Designing a nanobody against a DUF982 domain-containing protein

The target is a DUF982 domain-containing protein from Aquamicrobium.

Target sequence: MSTRTFDSPVFVKQSSGLIQEIACLEDALEFLYEWPGERRGPIHATALRACQKAFETDYPLAAARAAFVGFAKSSRILEDITTTMPWSQVNSSTAGSARGA

Starting nanobody, numbered sequentially along the chain: QVQLVESGGGSVQAGGSLRLSCAASGSVSSLNAVAWFRQAPGKGREGVAVIKYMNTLSDAVKGRFTISQDNAKNTLYLQMNSLKPEDTAMYYCAATSGKVPLRNVLRSDVYDYWGQGTQVTVSS

All structures and binding effects described here are computed, and none has been measured.

Step 1. M54Q with L102D is predicted to be strongly unfavorable for binding. In the starting design, binder M54 in CDR2 packs against target L29, Y33 and F55, and binder L102 in CDR3 against target E26, L29 and E30. The variant cannot be placed on the target with confidence. Both replacements put polar groups against a partly hydrophobic surface, and the aspartate would probably be repelled by the glutamates. The starting design remains the reference, the best design so far.

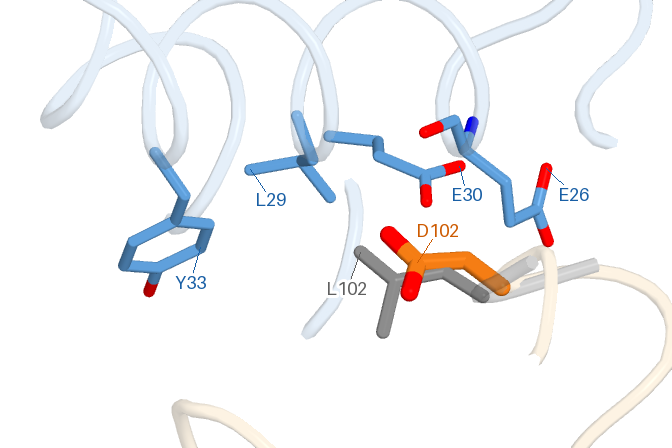
L102D, with the variant laid onto the earlier design's pose near target E26, L29, E30 and Y33; close-ups show the old side chain in gray, the new one in orange and target residues in blue. The close-ups each come from a single predicted structure, whose polar contacts are dashed; the text goes by what most predictions agree on, which may be fewer bonds.

Step 2. The modeled complex suggests that T56I with N104H tightens binding relative to the reference. Binder T56 in CDR2 only grazes target F55, whereas isoleucine packs against it. Position 104 in CDR3 has no lasting contact before or after. Elsewhere, binder Y53 gains packing on target E30 and binder L106 on target M1, while binder K52 loses its salt bridge to E30. A hydrophobic side chain against the phenylalanine is a plausible source of the gain, though neither replacement is tested alone. Both are carried forward.

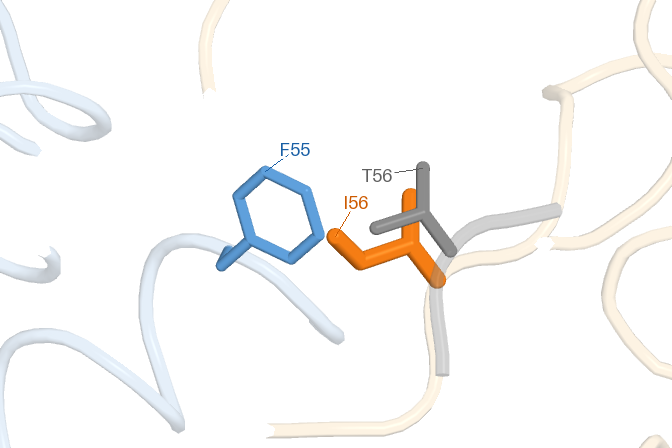
T56I beside target F55.

Step 3. Under Y53S with L106Q, predicted affinity goes down sharply. In the reference, binder Y53 in CDR2 hydrogen-bonds to target E30 and E34 and packs against both and against target Y33. Binder L106 in CDR3 rests on target M1. No reliable pose emerges for the variant. Serine keeps a hydroxyl but lacks the ring's reach and surface, and glutamine is a more polar partner for methionine, so either could contribute. The reference stands.

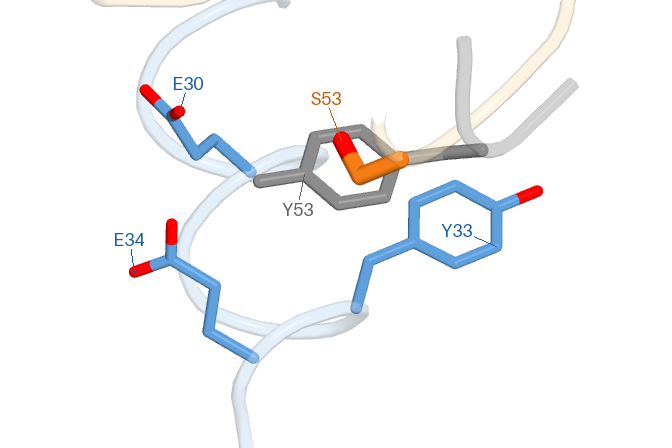
Y53S with target E30, Y33 and E34.

Step 4. By the model's reckoning, the A33V variant is a stronger binder than the reference. Neither alanine nor valine at this CDR1 position makes steady contact with the target. However, binder K52 regains its salt bridge to target E30 and binder R103 now packs on target C24, while binder L102 loses contact with target L29. The effect appears indirect: the bulkier valine may adjust how the neighboring loops sit. A33V joins the reference.

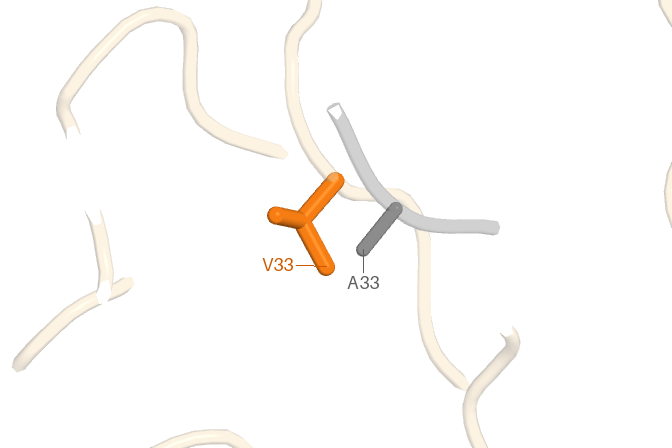
A33V, with no target residue close enough to be drawn.

Step 5. K52Y with D59S, both in CDR2, is computed to be highly unfavorable. In the reference, binder K52 forms a salt bridge with target E30 and binder D59 with target R4; neither new residue holds a contact. Binder Y53 and L102 also lose interactions with E30, and binder R103 leaves target C24. Binder K99 gains a salt bridge to target E34 and L102 returns to target L29, evidently without making up the difference. Step 2 tolerates losing the K52 bridge, so the loss at D59 or the wider rearrangement may matter more. Neither replacement is kept.

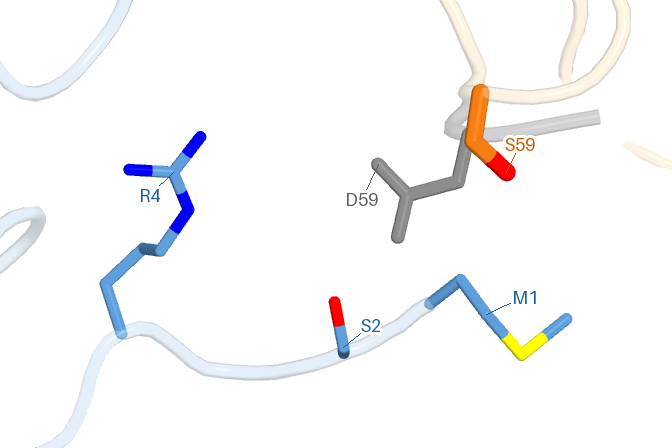
D59S near target M1, S2 and R4.

Step 6. The modeled complex suggests that Y53H with R103G greatly loosens binding. Binder R103 in CDR3 packs along target C24, E26 and D27 and forms a salt bridge with D27, all beyond the means of glycine. Histidine at binder position 53 is aromatic but shorter than tyrosine, and may not reach both target E30 and E34. With no dependable pose for the variant, these explanations rest on the old contacts. The reference is unchanged.

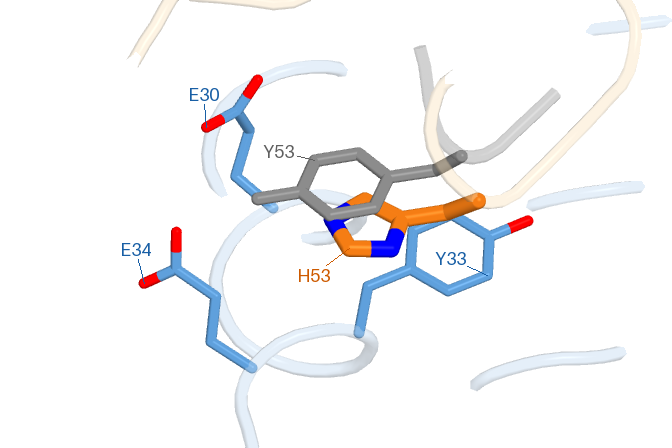
Y53H with target E30, Y33 and E34.

Step 7. Under V28T, predicted affinity holds about steady. This CDR1 position has no persistent contact with the target as either valine or threonine. The two side chains have similar shapes, and a change in polarity away from the interface would be expected to matter little. The reference keeps V28.

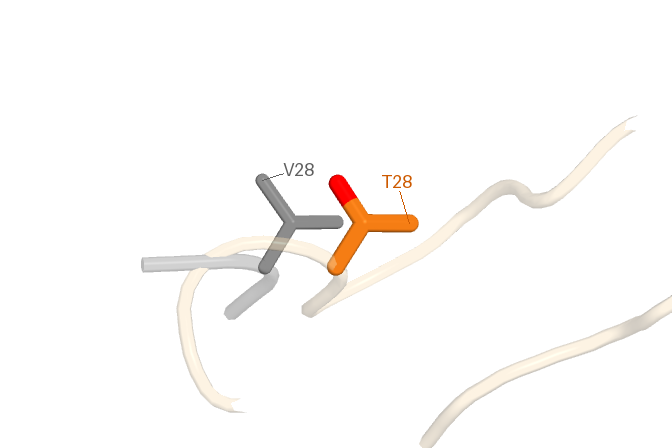
V28T, with no target residue near enough to appear.

Step 8. By the model's reckoning, the variant with P101D and L102G is a far weaker binder than the reference. In CDR3, binder P101 lightly brushes target E30, while L102 packs on target E26 and E30 and hydrogen-bonds to E30 through its backbone. The variant has no convincing bound pose. Aspartate probably brings like charges together, and glycine removes the leucine's packing surface. Trading proline away while adding glycine may also make the loop too flexible. Both are discarded.

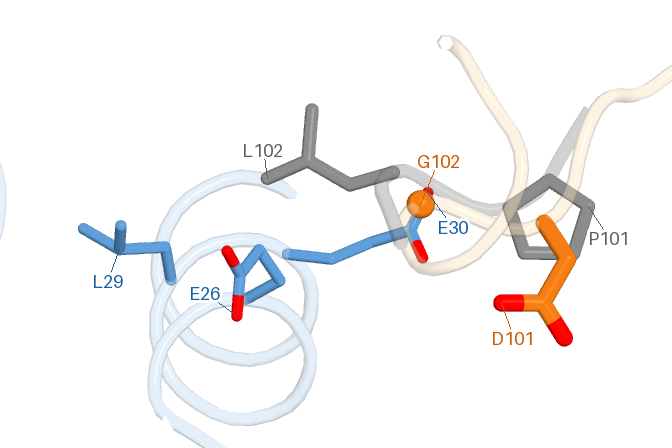
L102G and P101D, with the variant laid onto the earlier design's pose near target E26, L29 and E30.

Step 9. N55T with D59E, both in CDR2, is predicted to be unfavorable. Binder N55 has no steady contact, and threonine there only skims target F55. Binder D59 forms a salt bridge with target R4, which glutamate fails to maintain despite carrying the same charge. Together with step 5, this suggests that side-chain length matters here as well as charge, although a cost from N55T cannot be excluded. The reference stays.

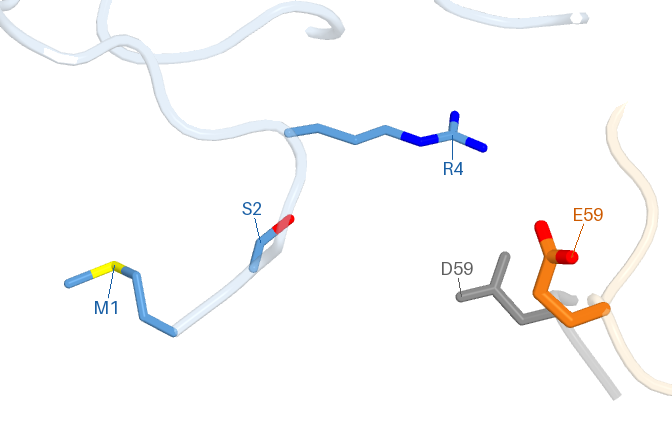
D59E near target M1, S2 and R4.

Step 10. The modeled complex suggests that Y53L with P101T loosens binding severely. Leucine offers hydrophobic bulk at binder position 53, but cannot supply the tyrosine's hydrogen bonds to target E30 and E34. Binder P101 has only a glancing contact with E30 to lose, though threonine could change the shape of CDR3. The model finds no trustworthy pose, and the reference is retained.

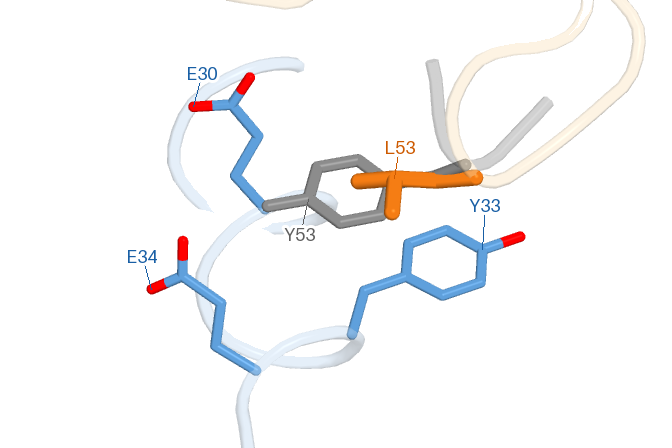
Y53L with target E30, Y33 and E34.

Step 11. Under I56V with L106V, predicted affinity goes down. In the reference, binder I56 packs on target M1 and F55, and binder L106 on M1. The valines keep the same partners, so the pattern of contacts does not explain the decline. Each valine is one carbon smaller than the residue it replaces and may fill the space less well. Neither is carried forward.

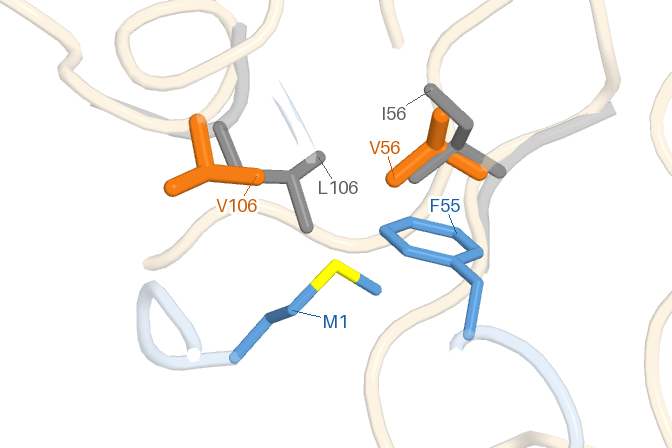
I56V and L106V near target M1 and F55, with the old binder laid onto the new pose.

Step 12. By the model's reckoning, the variant with G98D and P101K, both in CDR3, binds more strongly than the reference. Binder position 98 has no steady contact in either form. At binder position 101, the proline's marginal touch on target E30 gives way to a lysine salt bridge, while binder K52 loses its own bridge to E30. The glutamate thus changes partners, and a lysine at 101 may be better placed to meet it. G98D could also contribute through the loop's conformation. Both replacements enter the reference.

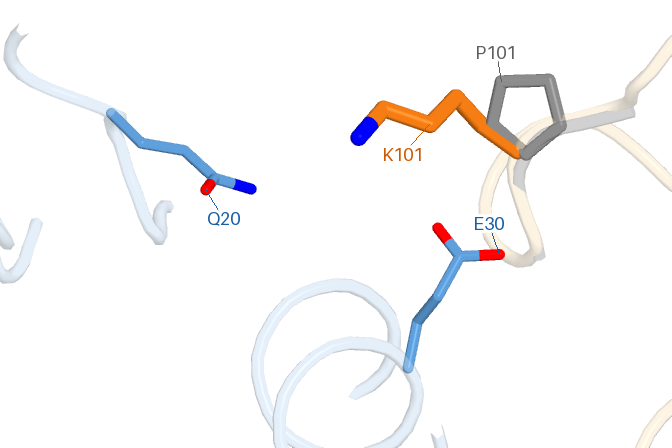
P101K with target Q20 and E30.

Step 13. Y53D with V100L is computed to be very unfavorable. Binder Y53 packs on target Y33 and both packs on and hydrogen-bonds to target E30 and E34. Aspartate would remove the ring and set a negative charge beside those glutamates. Binder V100 in CDR3 hardly reaches E30, and the effect of leucine there is unclear because the variant yields no confident complex. The reference is unchanged.

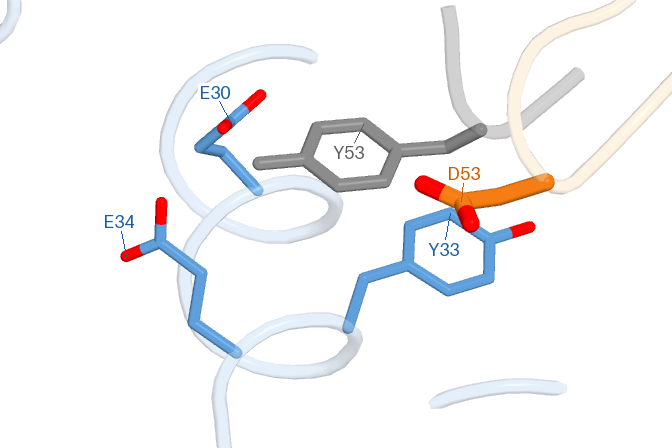
Y53D with target E30, Y33 and E34.

Step 14. The modeled complex suggests that M54T with R103H loosens binding drastically. In the reference, binder M54 lies against target L29, Y33 and F55, while binder R103 packs on target C24 and E26 and forms a salt bridge with target D27. The variant's placement is unresolved. Threonine is probably too short and polar for the hydrophobic patch, and histidine is shorter than arginine and mostly uncharged at neutral pH. Neither replacement is adopted.

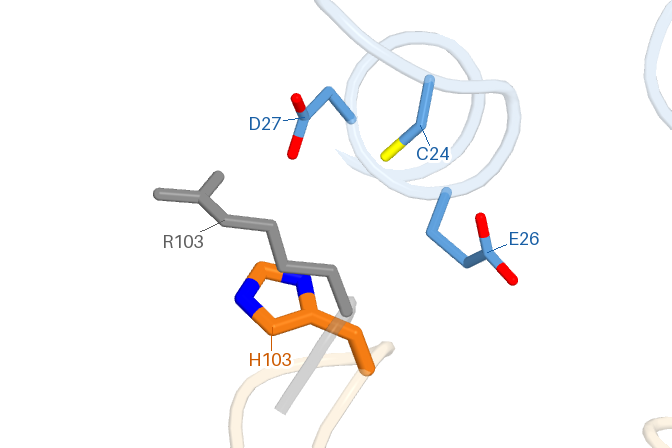
R103H with target C24, E26 and D27.

Step 15. Under I56L with L102F, predicted affinity stays about level. Leucine at binder position 56 keeps the packing on target F55 but loses target M1. Phenylalanine at binder position 102 preserves the packing on target E26 and E30 and the backbone hydrogen bond to E30, and also reaches target L29 and F55. Binder M54 gains contact with target E56, while binder D59 loses the hydrogen bond it makes to target S2 in the reference. Gains and losses may cancel, or both positions may simply tolerate similar hydrophobic residues. The reference keeps I56 and L102.

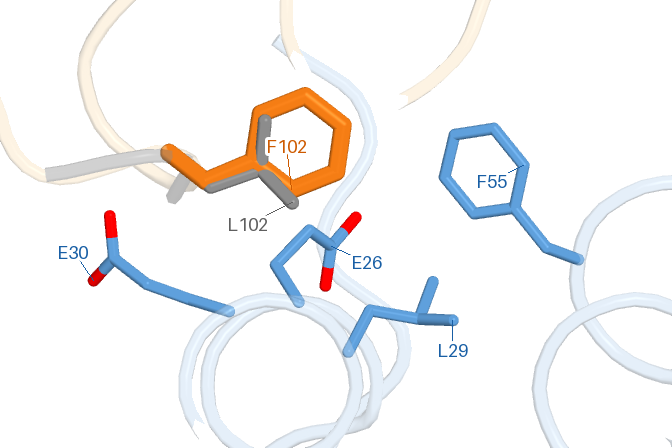
L102F with target E26, L29, E30 and F55.

Step 16. By the model's reckoning, the variant with Y53V and D59S binds far more weakly than the reference. Valine at binder position 53 has neither the ring that packs on target Y33 nor the hydroxyl to bond with the target glutamates. Serine at binder position 59 may be a poorer partner than aspartate for target S2. No credible pose is found, and since D59S also features in the decline at step 5, the loss cannot be assigned to Y53V alone. The reference stands.

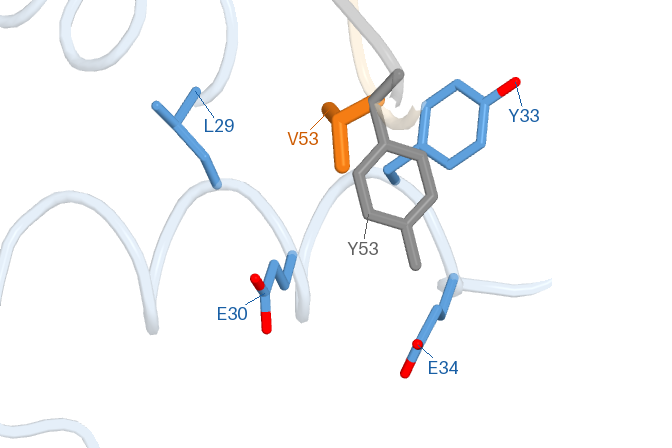
Y53V with target L29, E30, Y33 and E34.

Step 17. K99R with K101S, both in CDR3, is predicted to be unfavorable. Binder position 99 makes no steady contact as lysine or arginine. Serine at binder position 101 gives up the salt bridge to target E30 and scarcely touches it. Binder I56 also loses target M1 and binder D59 its bond to target S2, while binder L102 regains target L29. The result supports the inference from step 12 that a positive charge at 101 helps, though again two replacements come together. Neither is kept.

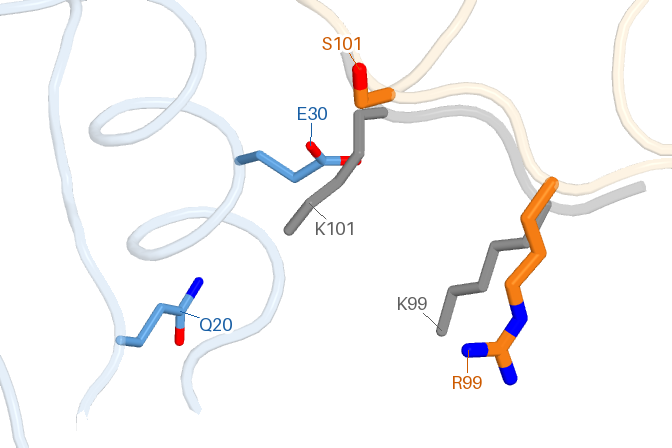
K101S and K99R with target Q20 and E30.

The best design overall is the reference established at step 12, carrying A33V, T56I, G98D, P101K and N104H. It is predicted to bind far better than the starting design, with moderate confidence in the modeled interface.

Final sequence: QVQLVESGGGSVQAGGSLRLSCAASGSVSSLNVVAWFRQAPGKGREGVAVIKYMNILSDAVKGRFTISQDNAKNTLYLQMNSLKPEDTAMYYCAATSDKVKLRHVLRSDVYDYWGQGTQVTVSS

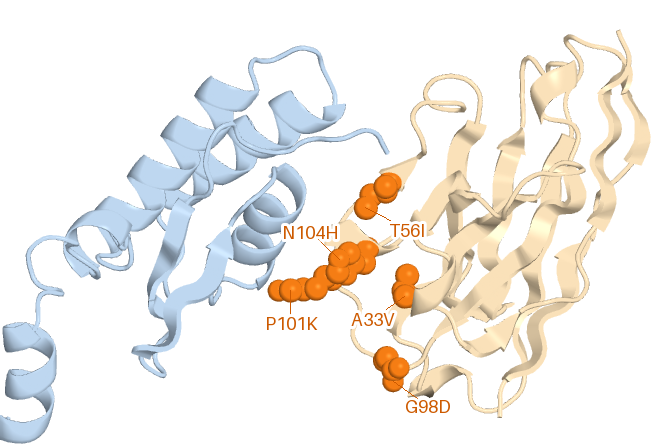
The whole final complex, with the target in pale blue, the binder in pale orange and the side chains that differ from the start as orange spheres.

The predictions favor a binder that uses CDR2 and CDR3 to meet both the acidic and the hydrophobic residues of the target's largely helical site. On the acidic side, they favor tyrosine at binder position 53, bonding to target E30 and E34 and packing on target Y33. Every variant without it loses a reliable pose, although each also carries a second replacement. They also favor long, positively charged side chains, with binder K101 facing target E30 and binder R103 facing target D27.

On the hydrophobic side, the models prefer binder M54 against target L29, Y33 and F55, binder I56 against target M1 and F55, and binder L106 against M1. Binder position 102, lying on target E26 and E30, suits a large nonpolar residue: leucine, or phenylalanine when paired with I56L. Aspartate is preferred at binder position 59, near the target's N-terminus, and valine at binder position 33 appears to help without touching the target.

The predictions argue against placing negative charge at binder positions 53, 101 or 102, shrinking the hydrophobic contact residues or making them polar, and removing the positive charges that pair with target D27 and E30.